# Antibody Fv variants against a putative secreted protein from Actinomycetes

The binder covered a largely helical surface of the target, a putative secreted protein from Actinomycetes, together with neighbouring loops and the end of the chain. This surface mixed acidic and basic side chains with small nonpolar patches. All structures and binding effects described here were predicted by computation, not measured.

Target sequence: MAKPVRARRLTEDEGRRLLNYVRRGKQGTIRMRRAMITLASSSGTPAPSIARLVAADPDTVRDVIHDFNARGLAALGPS

Starting Fv: VH: DVQLQESGPSLVKPSQTLSLTCSVTGDSIGNDIWSWIRKFPGNRLEYMGYVDDEDDTGYNPSLKSRISITRDTSKNQYYLDLNSVTTEDTATYYCANDNSKYWGQGTLVTVSA VL: DIVLTQSPATLSVTPGNSVSLSCRASQSVSEGLHWYQQKSHESPRLLIKYVSGRVSGIPSRFSGSGSGTDFTLSINSVETEDFGMYFCQQIFDDHATFGGGTKLEIK

Predicted starting complex, target first:
Amino acid sequence: MAKPVRARRLTEDEGRRLLNYVRRGKQGTIRMRRAMITLASSSGTPAPSIARLVAADPDTVRDVIHDFNARGLAALGPS
Amino acid sequence: DVQLQESGPSLVKPSQTLSLTCSVTGDSIGNDIWSWIRKFPGNRLEYMGYVDDEDDTGYNPSLKSRISITRDTSKNQYYLDLNSVTTEDTATYYCANDNSKYWGQGTLVTVSA
Amino acid sequence: DIVLTQSPATLSVTPGNSVSLSCRASQSVSEGLHWYQQKSHESPRLLIKYVSGRVSGIPSRFSGSGSGTDFTLSINSVETEDFGMYFCQQIFDDHATFGGGTKLEIK
């Protein structure tokens, strides 16, 4: 069984910036969705549950989480 | 079924601007991030940059002063402009979506006097 | 710039045998490493994302491993449709640099 992917622990600055994207970002954008995914994953929500909540393919959710773990907040932009 | 197709001139003179169009069918470009990649003679690949769903762009630093990527959602197209080309810009140019699932077939652009 | 060095430049193999292709980064790229295949007259095709994540539809004979600076694409029991170019790509920085490629050819 493949291990579930989870966003690493956020720094305080990362948490603040992600919340800012969610709260003040333009609704419906890819960047805002990626911020929501990262916040939810870092809080322990599993990728399949996140996918249902944001209406995204589970593979897309896993990619966002992997990208965040690889390069931090740059992952809100394209890979 | 999403399809991408590059179009534009196959020959450009040095110092001119190389302008290409990527036409997308089968989905709206407003829902993804769109990229340009090029392959030089000798099989070296270079990621050039992207335009996202907010019209924000990111460019390879080696191209930043010369490159512009834009989109037109009403035509479902996005564009590459590369200014001040030299023969070193001769390459096959590809358009692709963000997760690299969809690619155009590529168009060869030769920069020659 | 992050330099990705792929080796060998050319790898000759008899179908049915297994091979490993190397990609080494000049500095750590964490898990931000992808693998692409490009056959003659075709566009690149993403095989493996984030070191070991095989893309849907890619045969299970392809696998990726490694971390940090040393990465490997493994092809177990090479088939004739596998011949072509293989590229690694790092997505750690703004350049999204590709390696120089390995040509996989029939022995």

Heavy- and light-chain residues carry the prefixes H: and L:, and target residues have none. Numbering is sequential along each chain rather than by an antibody scheme. Each variant was made from and compared with the baseline, the best design up to that point.

## H:Gly30→Asn, L:Gly53→Tyr, L:Ile91→Lys

Predicted binding was greatly improved, and the variant became the baseline. Neither glycine had made steady contact. Now L:Tyr53 in CDR-L2 packed against His66, while H:Asn30 in CDR-H1 grazed Ile30. In CDR-L3, L:Lys91 rested on Ser79, which the isoleucine had only brushed, and L:Phe92 gained contact with Ala70. Broader packing plausibly helped, but no single edit could be credited.

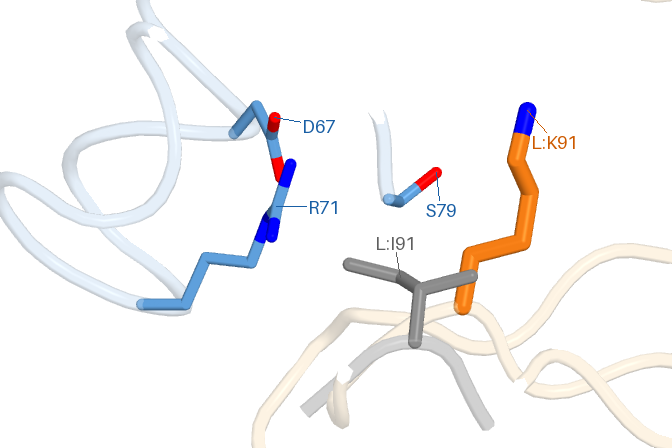
L:Ile91→Lys beside Asp67, Arg71 and Ser79, with the old side chain gray, the new one orange and target residues blue. These views use one predicted model apiece and draw its polar contacts as dashes; the text follows the consensus of the predictions, so the two can differ.

## H:Asp53→Leu

This edit sharply reduced predicted binding and was discarded. The CDR-H2 aspartate had packed against Ile30 and hydrogen-bonded to its backbone. With leucine, the complex could not be modelled with confidence. A leucine side chain cannot accept a hydrogen bond, which suggested that the site needed a polar partner.

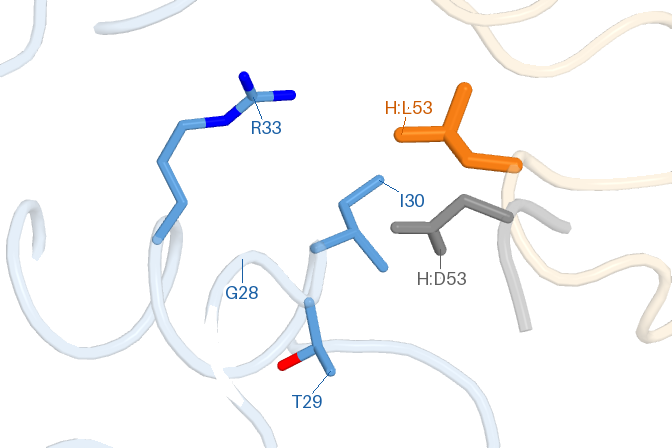
H:Asp53→Leu near Gly28, Thr29, Ile30 and Arg33.

## H:Asp53→Val, L:Phe92→Arg, L:Asp94→Ser

Predicted affinity fell steeply, and the baseline was kept. No reliable binding arrangement emerged. Valine again removed the group that bonded to the Ile30 backbone. In CDR-L3, arginine put a positive charge where phenylalanine had lain against Ala70 and Arg71, while L:Asp94 had only skimmed Ser79. Either of the first two edits could have been responsible.

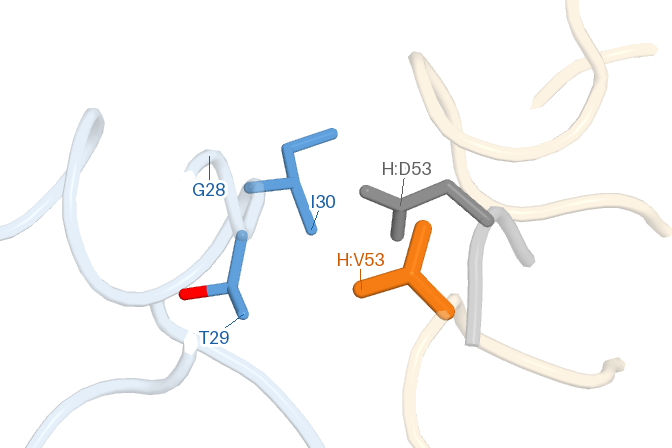
H:Asp53→Val near Gly28, Thr29 and Ile30.

## H:Asp32→Met, L:Lys49→Asp, L:Tyr50→His

The combination was set aside after a large fall in predicted affinity. Its placement on the target was uncertain. The framework residue L:Lys49 had formed salt bridges with Asp59 and Asp63, which an aspartate would probably repel. Histidine shortened the CDR-L2 ring that had covered Asp63, His66 and Asp67. H:Asp32, in CDR-H1, had made only marginal contact with Ile30.

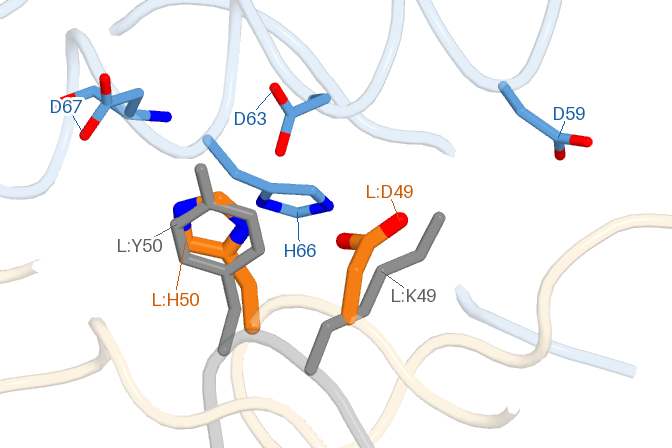
L:Tyr50→His and L:Lys49→Asp beside Asp59, Asp63, His66 and Asp67.

## L:Ser30→Asp, L:Lys49→Tyr, L:Asp94→Thr

Predicted binding was strongly reduced, so the baseline stood. The model again settled on no dependable arrangement. Tyrosine could not replace the lysine's charge pairing with Asp59 and Asp63, and aspartate added charge where the CDR-L1 serine had packed on Ala70. Both were plausible causes, whereas L:Asp94 had little contact to lose.

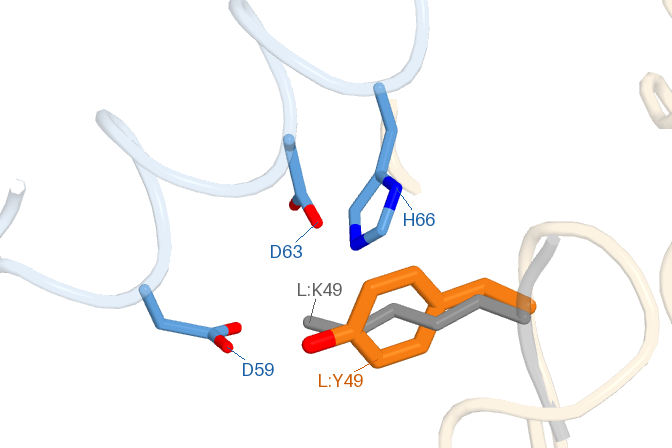
L:Lys49→Tyr near Asp59, Asp63 and His66, with the variant laid onto the earlier design's pose.

## H:Ile33→Val, H:Tyr50→Thr, H:Asp53→Val

These edits lowered predicted affinity substantially and were dropped. H:Ile33 in CDR-H1 had packed against Ile30 and Pro78, and H:Tyr50 in CDR-H2 against Pro78. Both became smaller, and the side chain bonding to the Ile30 backbone was replaced too. As with every nonpolar substitute for H:Asp53, the complex could not be confidently placed.

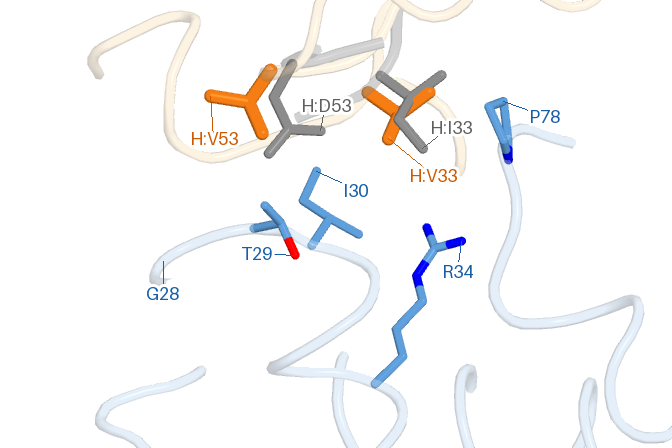
H:Asp53→Val and H:Ile33→Val near Gly28, Thr29, Ile30, Arg34 and Pro78.

## H:Asp98→Gln

Predicted affinity rose, and this variant became the baseline. In CDR-H3, a salt bridge to Arg34 gave way to a hydrogen bond with the same residue, while L:Lys91 lost its packing on Ser79. The contacts alone did not explain the gain. A neutral amide may have been cheaper to bury than a carboxylate.

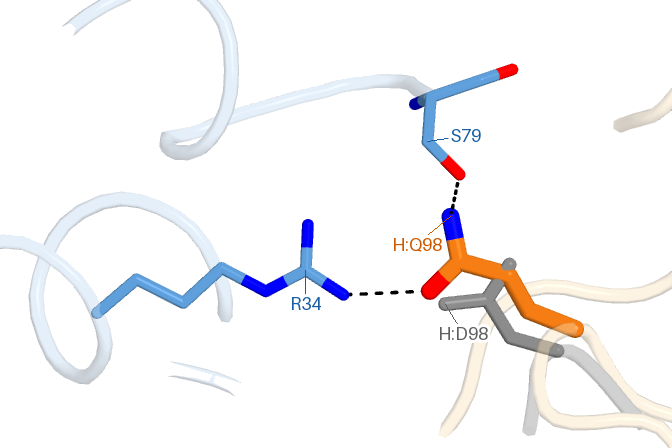
H:Asp98→Gln beside Arg34 and Ser79.

## L:Gly32→Ala, L:Val55→Ala, L:Ala96→Ser

Together these edits improved predicted binding, and all were carried forward. Their own contacts were sparse: L:Ala32 in CDR-L1 grazed Ala70 as glycine had, position 55 in CDR-L2 still made no steady contact, and L:Ser96 in CDR-L3 just reached Ser79. However, L:Ser30 gained a hydrogen bond to the Ala70 backbone, and L:Tyr50 switched its hydrogen bond from the Asp63 backbone to Asp67. The benefit may therefore have come from better-seated loops.

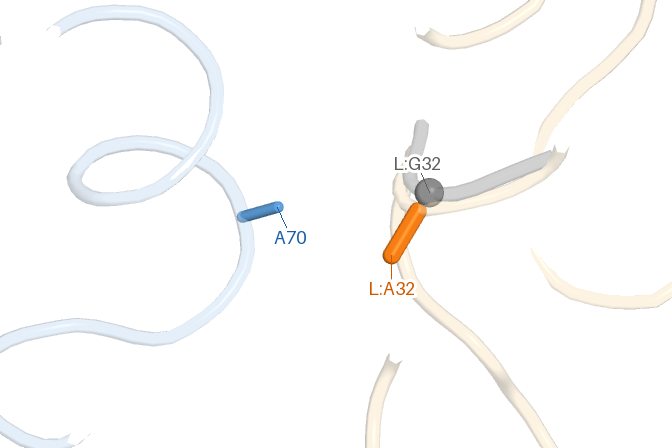
L:Gly32→Ala beside Ala70.

## H:Ile33→Met, L:Lys49→Thr, L:Lys91→Gln

A large loss of predicted affinity ruled this variant out. Methionine kept Ile30 but traded Pro78 for Arg34, and H:Gln98 also lost its packing on Pro78. Threonine gave up both salt bridges to Asp59 and Asp63. L:Gln91 lacked the hydrogen bond that the lysine's backbone had by then formed with Ser79. A new bond from H:Asn99 to Asp63 apparently did not compensate.

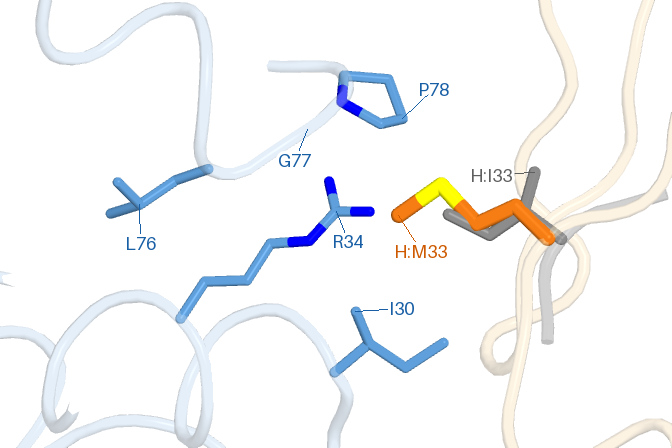
H:Ile33→Met near Ile30, Arg34, Leu76, Gly77 and Pro78.

## L:Ala32→Asn, L:Tyr50→Phe, L:Tyr53→Gln

Predicted binding was reduced, and the baseline was retained. Phenylalanine preserved packing on Asp63, His66 and Asp67 but lacked the hydroxyl that had bonded to Asp67, a partner taken up by L:Asn32. L:Gln53 still lay against His66, and the bond from L:Lys91 to Ser79 disappeared. The missing hydroxyl or the lost ring at position 53 may have mattered.

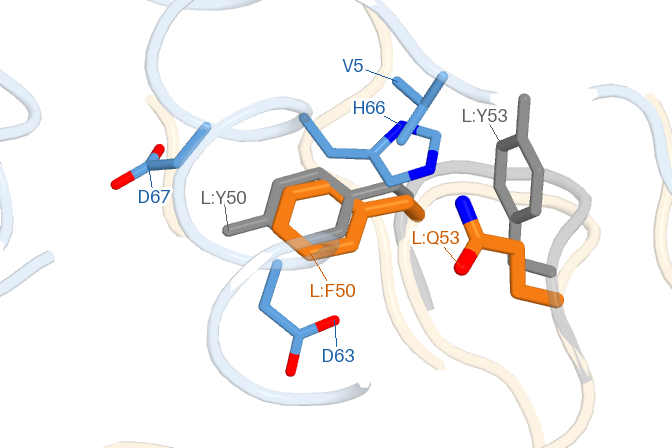
L:Tyr50→Phe and L:Tyr53→Gln near Val5, Asp63, His66 and Asp67.

## H:Asp32→Tyr, L:Tyr50→Asn, L:Ser96→Leu

Predicted affinity dropped markedly, and none of the edits was kept. L:Asn50 held only His66, losing Asp63 and Asp67. L:Leu96 no longer touched Ser79, and H:Tyr32 remained marginal at Ile30. H:Ile33 and H:Gln98 both lost Pro78, and L:Ser30 lost its bond to Ala70. New salt bridges from H:Glu54 and H:Asp56 to Arg31 seemingly could not offset these losses.

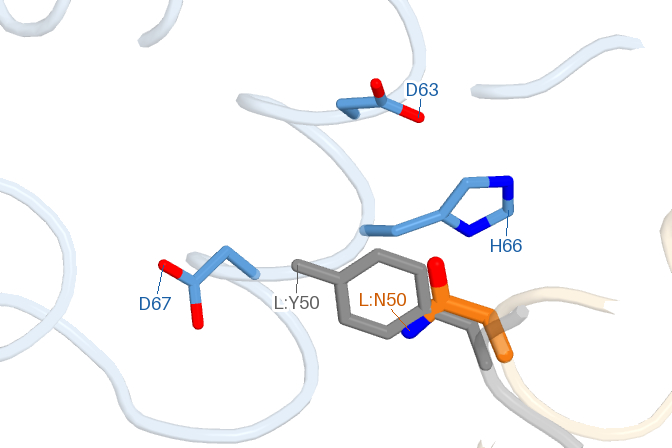
L:Tyr50→Asn beside Asp63, His66 and Asp67.

## H:Asp32→Glu

Predicted binding was essentially unchanged, so the baseline stayed. The longer acid only brushed Ile30, as aspartate had. Contacts from H:Gln98 to Pro78 and from L:Lys91 to Ser79 lapsed, suggesting that neither was essential.

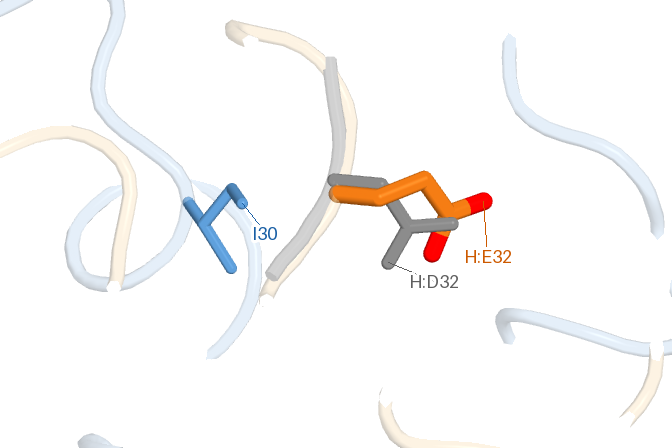
H:Asp32→Glu beside Ile30.

## H:Ile33→Val, H:Gln98→Asn, L:Asp93→Glu

These edits left predicted affinity about level and were not adopted. The shorter H:Val33 and H:Asn98 lost Pro78 and only grazed Ile30 and Arg34, respectively. L:Glu93 in CDR-L3 lost a faint contact with Ser79. New salt bridges (H:Glu54 to Arg31, L:Asp94 to Arg71) and a hydrogen bond from H:Asn99 to Asp63 may have balanced the losses.

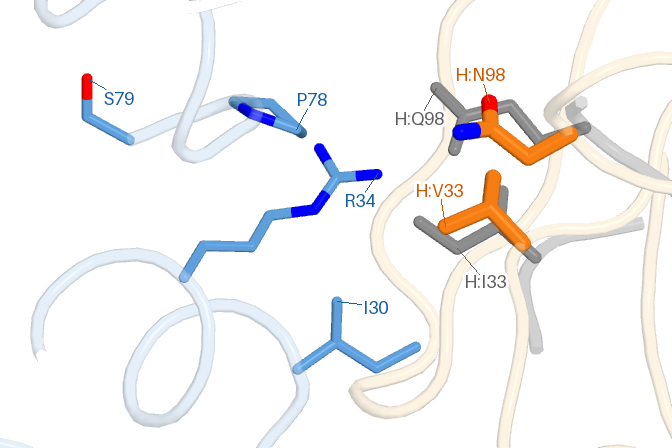
H:Ile33→Val and H:Gln98→Asn near Ile30, Arg34, Pro78 and Ser79.

## L:Tyr50→Ser

On its own, this edit reduced predicted binding and was rejected. Serine retained His66 but lost the packing on Asp63 and Asp67 and the hydrogen bond to Asp67. Neighbouring L:Lys49 also stopped packing on Asp63. A small hydroxyl-bearing residue apparently could not replace a ring spanning this stretch of helix.

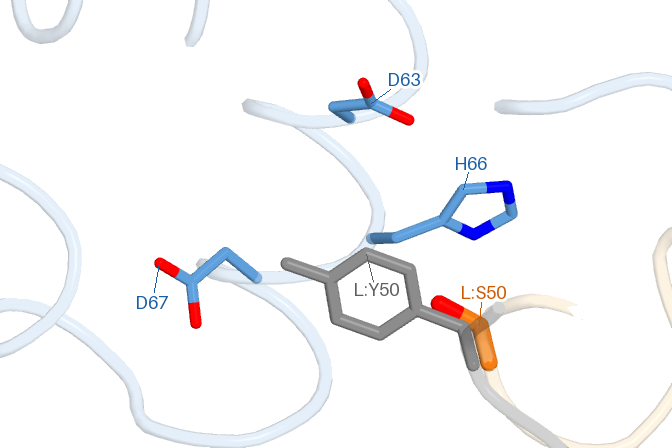
L:Tyr50→Ser beside Asp63, His66 and Asp67.

## H:Asp32→Met

Predicted affinity held steady, as did the baseline. Methionine skimmed Ile30 just as aspartate had. This tolerance suggested that the earlier loss with H:Met32 had come from the accompanying edits at L:Lys49 and L:Tyr50.

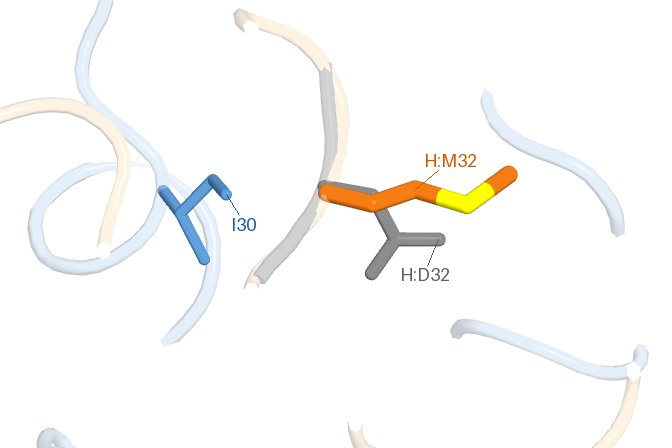
H:Asp32→Met beside Ile30.

## L:Lys91→Arg

The swap made no appreciable difference to predicted binding, and lysine was retained. Arginine kept the positive charge and lightly touched Arg71 and Ser79, without the backbone hydrogen bond to Ser79. That bond again appeared dispensable.

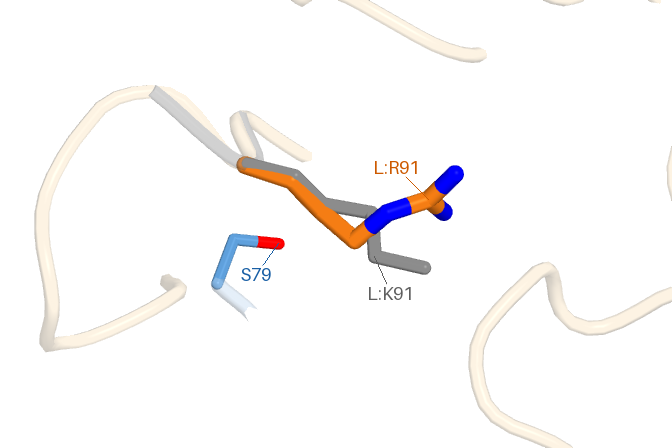
L:Lys91→Arg beside Ser79.

## H:Gln98→Tyr, L:Tyr50→Arg, L:Lys91→Thr

Predicted binding was much reduced, leaving the baseline in place. H:Tyr98 lost the hydrogen bond to Arg34 and scarcely met Pro78. L:Arg50 formed a salt bridge with Asp63 and kept His66 but lost Asp67. The backbone of L:Thr91 bonded to Arg71 instead of Ser79, and L:Ser30 stopped packing on Ala70. The added charge pairing evidently did not make up for these changes.

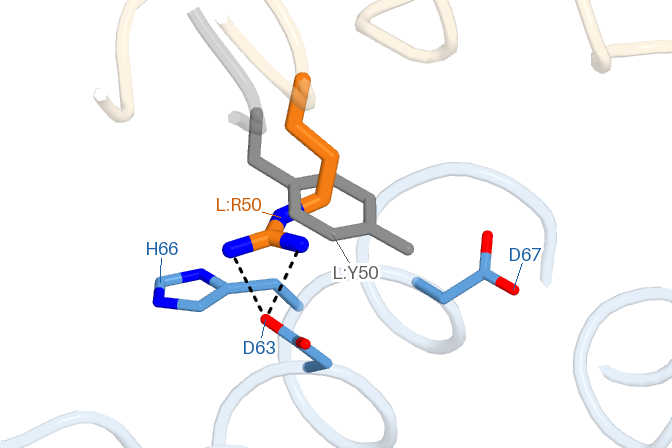
L:Tyr50→Arg beside Asp63, His66 and Asp67.

## The resulting design

The best design overall carried H:Gly30→Asn, H:Asp98→Gln, L:Gly32→Ala, L:Gly53→Tyr, L:Val55→Ala, L:Ile91→Lys and L:Ala96→Ser. Its interface was modelled with confidence, and its predicted binding was greatly improved over the starting Fv.

Final Fv: VH: DVQLQESGPSLVKPSQTLSLTCSVTGDSINNDIWSWIRKFPGNRLEYMGYVDDEDDTGYNPSLKSRISITRDTSKNQYYLDLNSVTTEDTATYYCANQNSKYWGQGTLVTVSA VL: DIVLTQSPATLSVTPGNSVSLSCRASQSVSEALHWYQQKSHESPRLLIKYVSYRASGIPSRFSGSGSGTDFTLSINSVETEDFGMYFCQQKFDDHSTFGGGTKLEIK

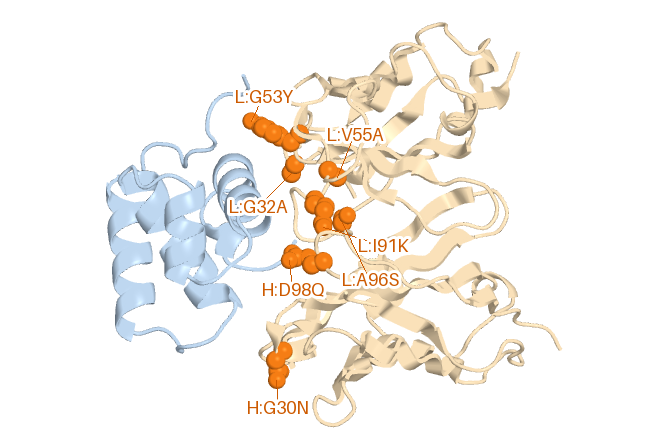
The final complex, with the target pale blue, the binder pale orange and side chains that differ from the start shown as orange spheres.

## What the predictions favored

On the light chain, the predictions favored a positive side chain at L:49 facing Asp59 and Asp63, and tyrosine at L:50 lying across Asp63 and His66 and bonding to Asp67. Every variant that replaced either had lower predicted affinity, although only L:Tyr50→Ser was tested alone. L:Tyr53 on His66, L:Ser30 on Ala70 and L:Phe92 on Arg71 extended this patch, and L:91 accepted lysine or arginine.

On the heavy chain, they favored aspartate at H:53 against the Ile30 backbone, and neutral glutamine over aspartate at H:98 beside Arg34. H:Ile33 and H:Tyr50 supplied nonpolar packing around Ile30 and Pro78, while H:32 tolerated acidic or nonpolar side chains.

The changes to avoid were nonpolar residues at H:53, loss of the charge at L:49 and removal of the tyrosine at L:50. Extra salt bridges to Arg31 or Asp63 did not rescue predicted binding once the light chain's hold on this helix was disturbed.